Student: What is the target?

Tutor: An HD domain-containing protein from Hyphomicrobiales, or possibly one domain of it. The site combines helical surfaces, rich in glutamate, with neighbouring loops.

Student: Here is the target sequence: MSELIDKAIAIATEAHEGQSSKTGGPFIDHVRRVAETVAGEDEKQVAWLHDVVEKGPGWTFERLREEGFSEAVVDAVDAMSKRDGEEYFAFVRRSIENPLARPVKRADLTDNLAQMRQMGGDDSKFAEGLRILNERYPT

And the starting binder, an antibody Fv: VH: QITLKESGPTLVKPTQTLTLTCTFSGFSLSTGFRQVSWIRQPPGKALEWLALIGWAESGLNNPSLKSRLTVTKDTSKNQVVLTMTNMDPVDTATYYCARLGHSGGFDYWGQGTLVTVSS VL: DIQMTQSPSSLSTSVGDRVTITCRASQGIDTKLAWYQQKPGKAPKLLIYEASSLQSGVASRFSGSGSGTDFTFTISSLQPEDVATYFCQQNSGFSFTFGQGTKLEIK

Here is the predicted structure of the unmutated complex.
């Protein structure tokens, strides 16, 4: 499965080239930290790909299938992708219902919270997202 | 310096297959992580996006034309090749290759090549 | 597929005038929109990306605004060298689509 993880890394690197995070660093560094936080091989694929369709011009869910990612991985990436006009907390509630996306979404929210705190920004959106997740799926 | 240039035939007959090559410099599909696109413009009409390809083995084709389009690459030569089958006079256009920027706009364009489809 | 509709299709005005061109998407595209200038016989030139960000090397009289479905391109004071066709392009869908263009002329 390392072949699919290597492919996910290369695709994410291509898709996010030249993109900056809210803290000003390369956006790919956020993606890498999320992927390093999750343990499963499919979870790592989802983590590397989780913003590719949303932020990567020319990338689609069908293109990801054509690259050989499983339906489960692509469906989880779809769950992690915000829809047009979707309210942010509705998006969080939808994404966490996908079991493969859920640990990736937790890692994503956790990283965004930490980065906003490091820069002294408003972290309330990500803190509330984590509260919603932990209320729905307590552990 | 980033440049792109289209090359290939300027006249084809109906039903023939068009093959165009985009040769570019100043970036790479493998190390620059950029994608190259084919875009055409019939005389006096709107631009139409055709296809793109980058580092990944898959590309993306305009779904309205996908059965007619093949896009391939030679990363070591900095080339992208468009093949378009069953040419028709309505396909007469200037064909451009262009680099897809990270913002989703096409930031560098070739000069274009006019392809005329007639008997 | 996301359709892009521009208005007007052509415009004739005077040097120094403010020019406004609009583009409407058939569905929401956030700010995933670019504006181009194309002079006769030349390739398009990218002016504006992400609806409102000015491409490097582009004059400050050009600007863009909007989000969702309605977008505006503005030239604050028309110059003789701005005679061209202008068009928008979306990158939100599973394809890239261009507006039909607005031909700008000087009276």
């Amino acid at each position: 499965m390392s072949e699919l993880i290597d492919k996910a890394i290369a695709i994410a690197t291509e898709a996010h080239e030249g993109q900056s995070s809210k803290t000003g660093g390369p956006f790919i560094d956020h993606v890498r930290r999320v992927a390093e936080t999750v343990a499963g091989e499919d979870e790592k694929q989802v983590a590397w790909l989780h913003d590719v369709v949303e932020k990567g011009p020319g990338w689609t869910f069908e293109r990801l299938r054509e690259e050989g990612f499983s339906e489960a991985v692509v469906d989880a990436v779809d769950a992690m992708s915000k829809r047009d006009g979707e309210e942010y907390f509705a998006f969080v509630r939808r994404s966490i219902e996908n079991p493969l996306a859920r640990p990736v979404k937790r890692a994503d929210l956790t990283d965004n919270l930490a980065q906003m705190r490091q820069m002294g920004g408003d972290d309330s959106k990500f803190a509330e997202g984590l509260r919603i997740l932990n209320e729905r799926y307590p552990t | 310096q980033i440049t792109l240039k289209e090359s290939g035939p300027t006249l084809v007959k109906p039903t023939q297959t068009l093959t165009l090559t985009c040769t570019f410099s100043g970036f790479s599909l493998s190390t620059g992580f950029r994608q190259v696109s084919w875009i055409r413009q019939p005389p006096g009409k709107a631009l139409e996006w055709l296809a793109l390809i980058g580092w990944a083995e898959s590309g993306l084709n305009n779904p309205s034309l996908k059965s007619r389009l093949t896009v391939t690459k030679d990363t070591s030569k900095n080339q992208v090749v468009l093949t378009m089958t069953n040419m028709d006079p309505v396909d007469t256009a200037t064909y451009y290759c262009a680099r897809l920027g990270h913002s989703g706009g096409f930031d560098y364009w070739g000069q274009g090549t006019l392809v005329t489809v007639s008997s | 597929d996301i359709q892009m509709t521009q208005s007007p299709s052509s415009l004739s005005t005077s040097v120094g005038d403010r020019v406004t061109i609009t583009c409407r998407a058939s569905q929401g595209i956030d700010t995933k929109l670019a504006w181009y200038q194309q002079k006769p016989g030349k390739a398009p030139k990218l002016l504006i990306y992400e609806a409102s960000s000015l491409q490097s090397g582009v004059a400050s009289r050009f600007s863009g605004s909007g989000s969702g479905t309605d977008f505006t391109f503005t030239i604050s004071s028309l110059q003789p060298e701005d005679v061209a066709t202008y068009f928008c392009q979306q990158n939100s869908g599973f394809s890239f689509t261009f507006g039909q263009g607005t031909k700008l002329e000087i009276k």

How should I read positions and results?

Tutor: HC and LC mark the binder's heavy and light chains, each numbered sequentially. The complexes are computed models, so structures and outcomes alike are predictions rather than measurements. Each variant is made from the best design so far, the incumbent, and compared with it.

Student: Is it true that HC G54W would leave binding unaffected?

Tutor: No, predicted binding drops sharply. This CDR-H2 glycine just grazes target E14 and R63, and with tryptophan there is no reliable bound arrangement. Presumably the large ring has no room.

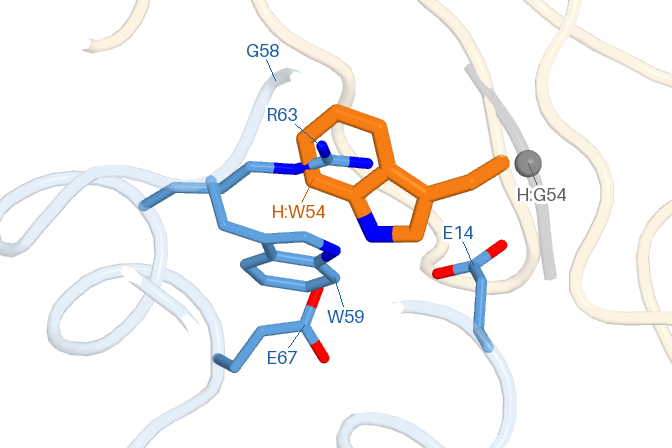
HC G54W overlaid on the incumbent's pose near target E14, W59 and R63, with the old residue gray, the new one orange and target residues blue. The close-ups each come from a single predicted structure, whose polar contacts are dashed; a bond that most other predictions lack is treated as absent in the text.

Student: Up, down, or flat: how does HC W55V affect binding?

Tutor: Up, by a large predicted margin. The CDR-H2 tryptophan rests against target A10. Valine keeps that contact, adds packing against target E14, and hydrogen-bonds to E14 through its backbone. The smaller hydrophobic side chain probably lets the loop settle closer to the helix. This variant becomes the incumbent.

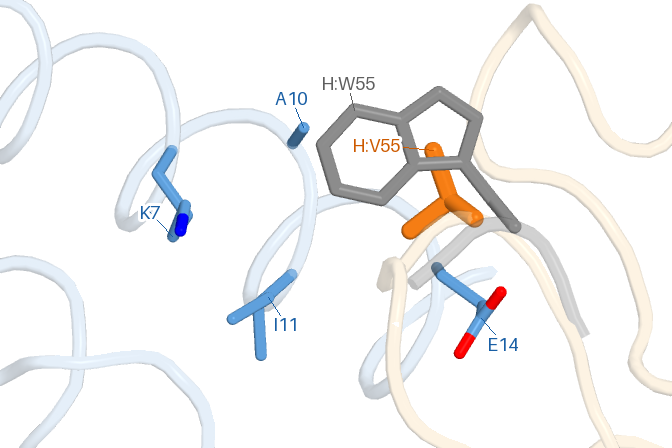
HC W55V with target K7, A10, I11 and E14.

Student: Say we put LC N91S into the binder. Gain, loss, or no real change?

Tutor: No real change is predicted. Neither polar side chain makes lasting contact with the target from this CDR-L3 position, so the incumbent keeps asparagine.

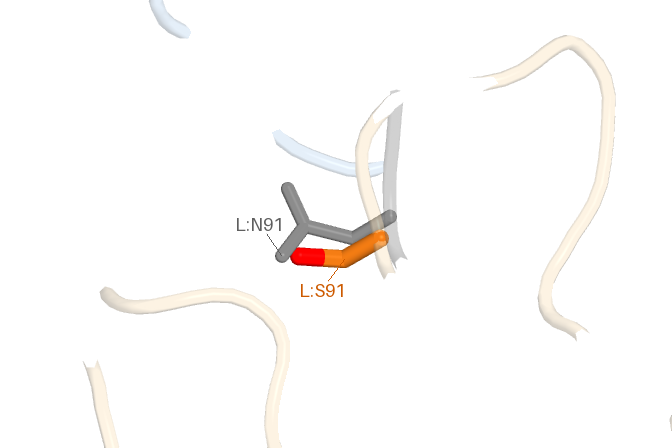
LC N91S, with no target residue close enough to draw.

Student: Does HC S103T cost us anything in binding?

Tutor: Yes, modelled binding weakens, and serine stays. Threonine adds a methyl group in CDR-H3, but both residues only brush target P57, so the contacts don't explain the loss.

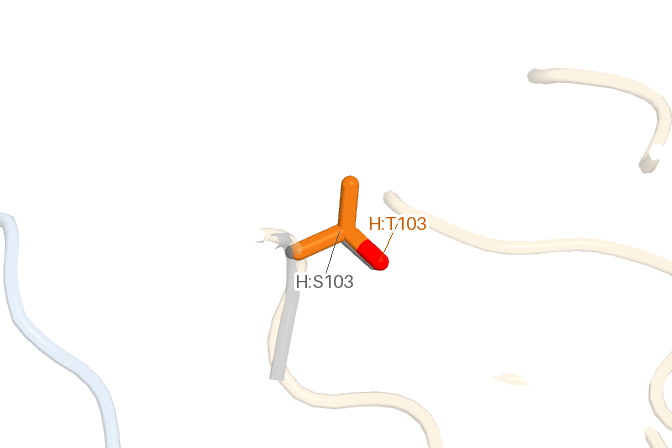
Close-up of HC S103T, with no target residue drawn.

Student: Would HC T31S leave binding unaffected?

Tutor: Yes, essentially unaffected in the prediction. Neither residue engages the target steadily from this spot in CDR-H1, so the methyl group seems to matter little. The incumbent stands.

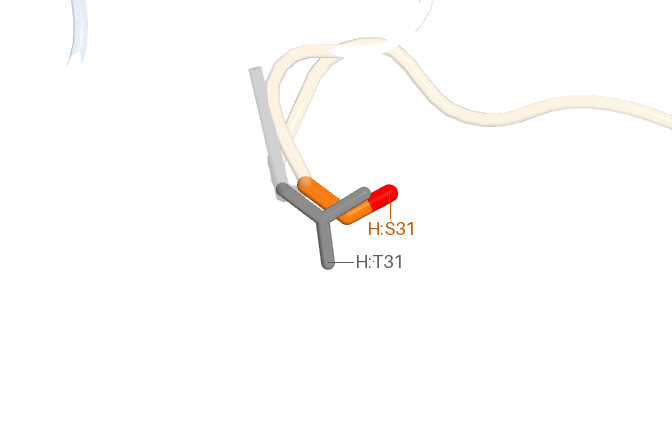
HC T31S, with no target residue near enough to show.

Student: Is binding up, down, or flat with HC Q35Y?

Tutor: Far down, by prediction. This CDR-H1 glutamine lies against target E14 and hydrogen-bonds to target E14, R63 and the backbone of P57. The tyrosine variant has no dependable placement on the target. A bulky, rigid ring probably cannot stand in for an amide that both donates and accepts hydrogen bonds. Glutamine stays.

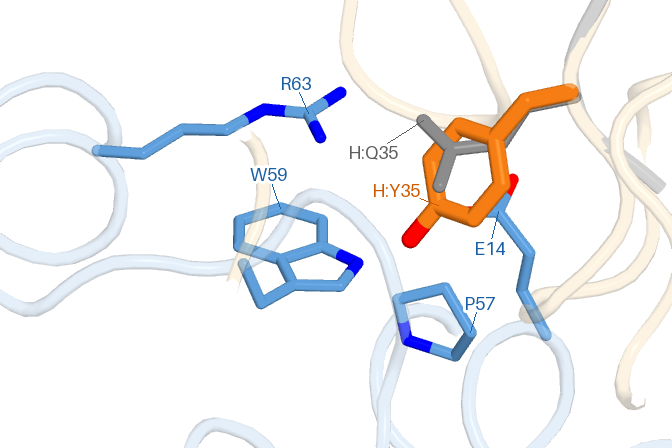
HC Q35Y overlaid on the incumbent's pose, with target E14, P57, W59 and R63.

Student: Suppose we make HC L60I. Gain, loss, or no real change?

Tutor: A large predicted loss. Leucine in CDR-H2 sits against target G58, whereas isoleucine leans on target R63, and the backbone hydrogen bond from HC S58 to that arginine disappears. The two side chains are the same size, so branching nearer the backbone may be what disturbs the fit. Leucine is retained.

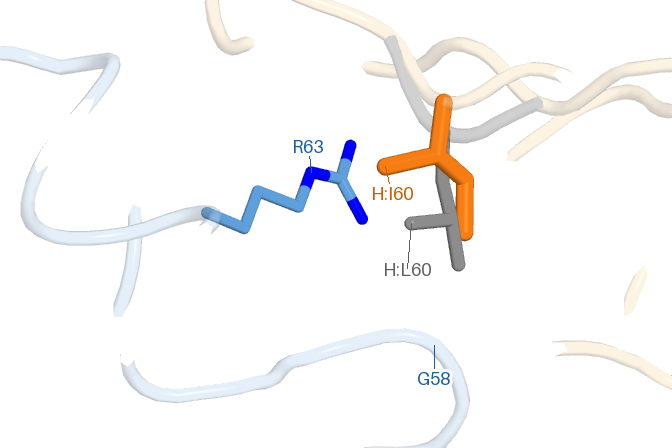
HC L60I with target G58 and R63.

Student: Does HC Q35G cost us anything?

Tutor: Yes, much of the computed binding is lost, and the replacement is dropped. Glycine has no side chain to take over glutamine's bonds to target E14, P57 and R63, and no trustworthy complex emerges. Excess bulk therefore seems not to be the only hazard here.

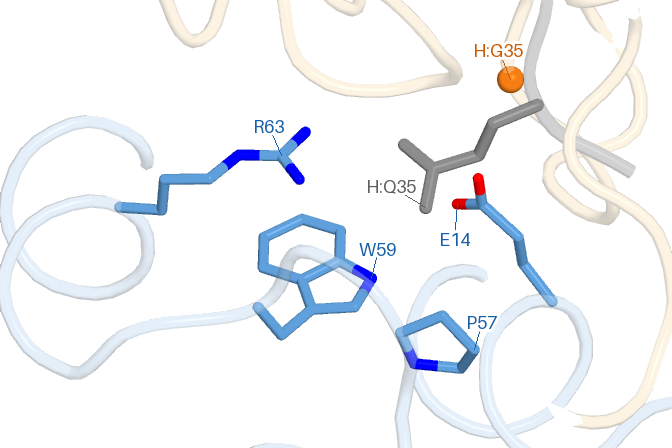
HC Q35G with target E14, P57, W59 and R63.

Student: Is it true that HC G54T would make no difference to binding?

Tutor: No, binding is expected to fall steeply. Glycine's light touch on target E14 and R63 gives way to an uncertain arrangement. Threonine is much smaller than tryptophan, which suggests either very little space or a backbone shape that needs glycine. The incumbent holds.

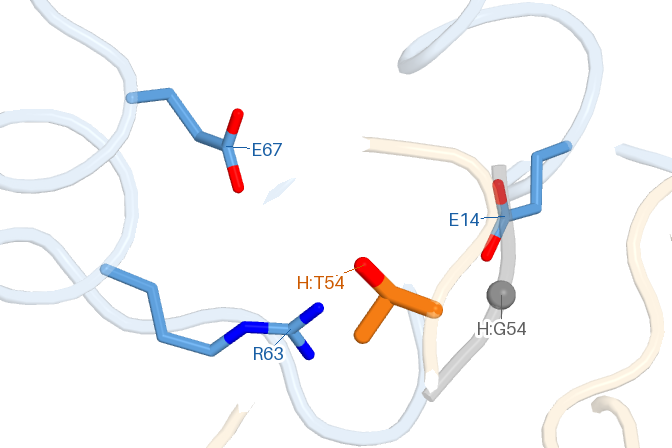
HC G54T with target E14, R63 and E67.

Student: Up, down, or flat for HC Q35S?

Tutor: Down, and heavily so in the model. Serine loses glutamine's hydrogen bonds and only skims target E14. The binder shifts, and the backbone of HC E57 loses its bond to target E67. Polarity alone appears insufficient without the reach of glutamine, which remains in place.

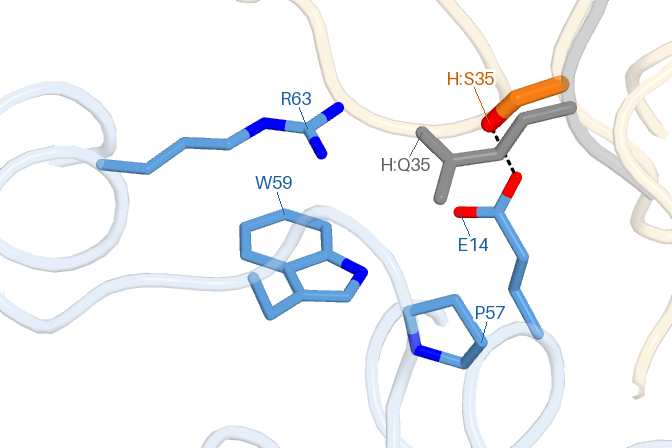
HC Q35S with target E14, P57, W59 and R63.

Student: Say we engineer in HC A56K. Gain, loss, or no real change?

Tutor: A severe loss is predicted. The CDR-H2 alanine nestles among target I11, W59 and E67, while the lysine variant cannot be placed with confidence. That partly hydrophobic recess probably fits a methyl group but not a long, charged chain. Alanine stays.

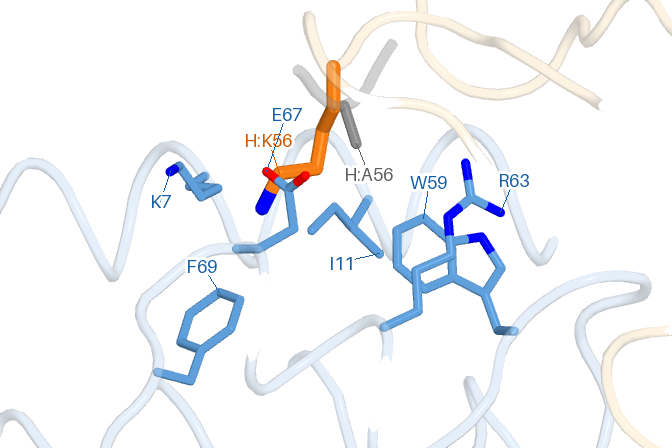
HC A56K overlaid on the incumbent's pose, with target K7, I11, W59, R63, E67 and F69.

Student: Does HC S58K cost us any binding?

Tutor: No, it gains predicted binding. This CDR-H2 serine hydrogen-bonds to target E67 through its side chain, and to target R63 and E67 through its backbone. Lysine keeps the backbone bond to E67 and lies along target E66. Its positive charge may suit this acidic stretch of helix, although no salt bridge appears. The incumbent is now HC W55V/S58K.

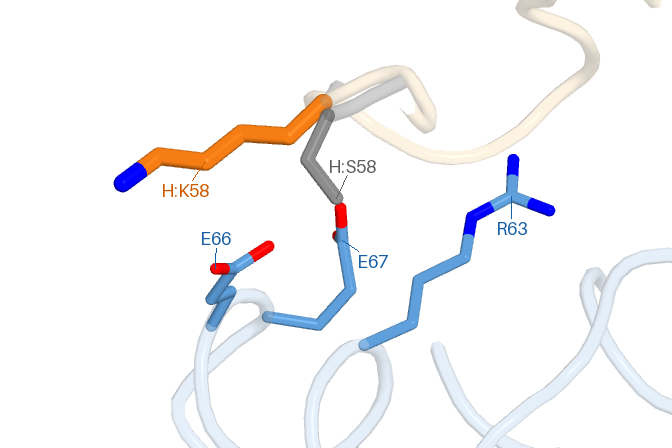
HC S58K with target R63, E66 and E67.

Student: Would binding be unaffected by HC G54M?

Tutor: No, it drops greatly in the prediction. Glycine fits beside target E14 and R63, but methionine leaves no convincing bound structure. Even a flexible side chain seems to be too much, so glycine is kept.

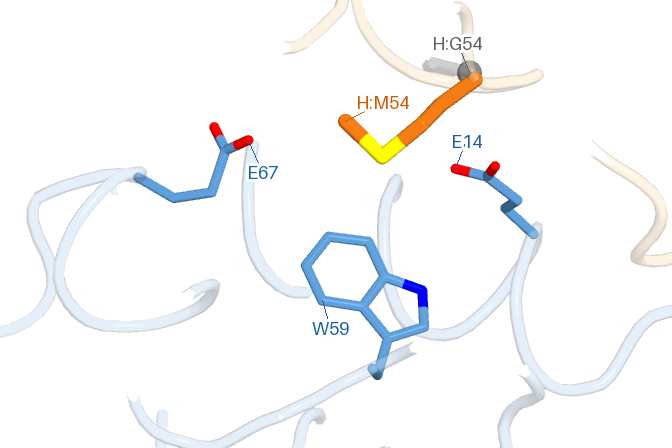
HC G54M with target E14, W59 and E67.

Student: Up, down, or flat: what does HC H102G do to binding?

Tutor: Up, as modelled. Histidine in CDR-H3 rests on target G18. Glycine instead uses its backbone to hydrogen-bond to target E17 and Q19, including the backbone of E17. Removing the ring plausibly lets the loops draw together.

Elsewhere, HC R34 gains a salt bridge to target E17, HC K58 meets target E67, and LC F94 meets target T60. HC Q35 gives up its hydrogen bond to target E14, and HC L60 loses a contact with target R63. The replacement joins the incumbent.

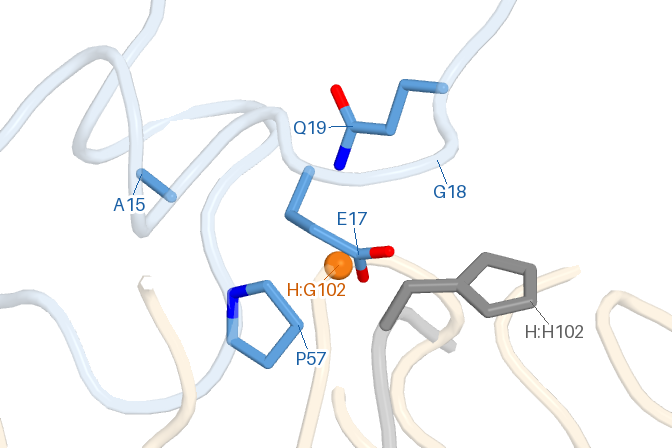
HC H102G with target A15, E17, G18, Q19 and P57.

Student: Suppose we introduce HC G102I. Gain, loss, or no real change?

Tutor: A large computed loss. Isoleucine presses on target G18, as histidine does, and the backbone bonds to target E17 and Q19 vanish. HC L60 regains target R63, while HC K58 loses its packing against target E67. A bulky side chain again seems to hold the loops apart, so glycine stays.

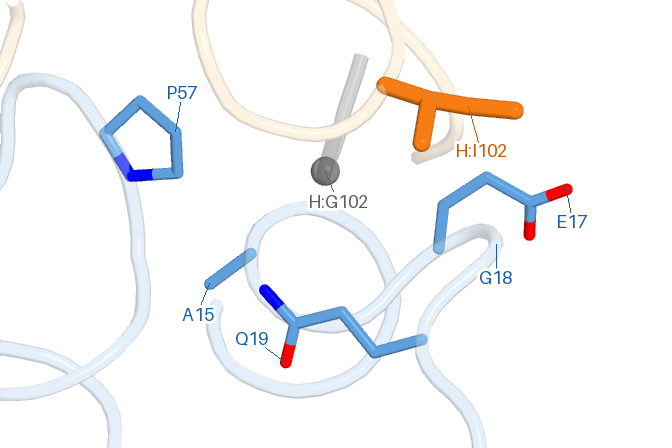
HC G102I with target A15, E17, G18, Q19 and P57.

Student: Does HC R34Q cost us anything?

Tutor: No cost; predicted binding holds. Both residues lie against target E17 from CDR-H1. Glutamine trades arginine's salt bridge for a hydrogen bond, and HC Q35 recovers its bond to target E14, which may compensate. With no clear gain, the incumbent keeps arginine.

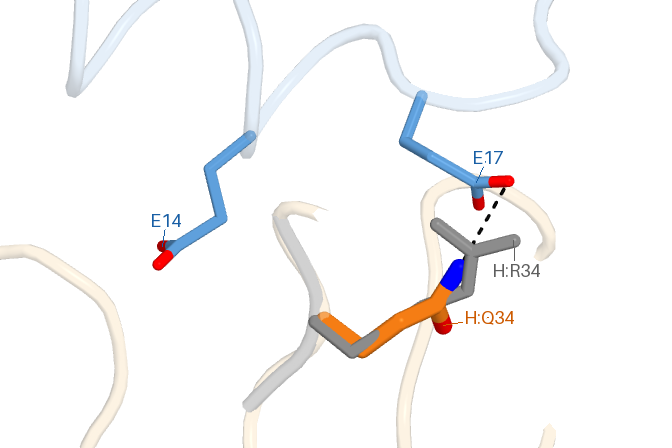
HC R34Q with target E14 and E17.

Student: Which design comes out best overall?

Tutor: HC W55V/S58K/H102G, with LC unchanged. It is predicted to bind far better than the start, and its interface is modelled with confidence. Its sequence is: VH: QITLKESGPTLVKPTQTLTLTCTFSGFSLSTGFRQVSWIRQPPGKALEWLALIGVAEKGLNNPSLKSRLTVTKDTSKNQVVLTMTNMDPVDTATYYCARLGGSGGFDYWGQGTLVTVSS VL: DIQMTQSPSSLSTSVGDRVTITCRASQGIDTKLAWYQQKPGKAPKLLIYEASSLQSGVASRFSGSGSGTDFTFTISSLQPEDVATYFCQQNSGFSFTFGQGTKLEIK

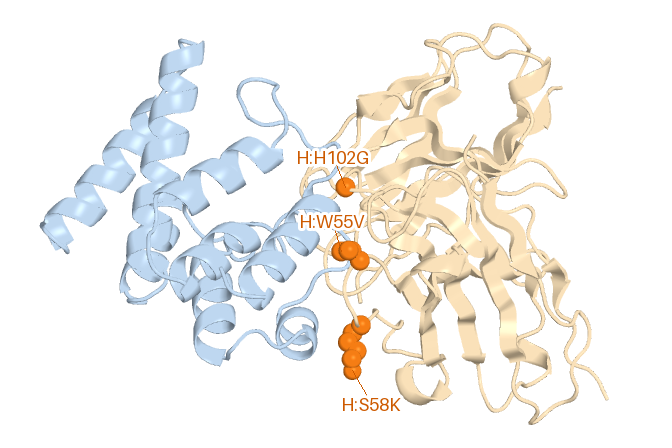
The whole final complex, with the target pale blue, the binder pale orange and HC W55V/S58K/H102G as orange spheres.

Student: So what does this target want from a binder?

Tutor: The predictions favor a close approach by the HC loops, with compact residues that let the backbone form hydrogen bonds. That means valine at HC 55 against target A10 and E14, and glycine at HC 102 beside target E17 and Q19, along with glycine at HC 54 and alanine at HC 56.

Longer polar side chains are favored where they reach a partner: glutamine at HC 35 linking target P57 and R63, and lysine at HC 58 along target E66 and E67. At HC 34, either arginine or glutamine serves for target E17.

Hydrophobic packing surrounds these, with HC L60 on target G58, HC F33 on target A10, T13 and E14, HC L100 and LC F96 on target P57, and LC F94 on target T60. Of that group, only HC L60 is probed by a variant.

The predictions argue against adding bulk at HC 54 or 102, placing lysine at HC 56, exchanging HC Q35 for a small or aromatic residue, and branching next to the backbone at HC 60 or 103.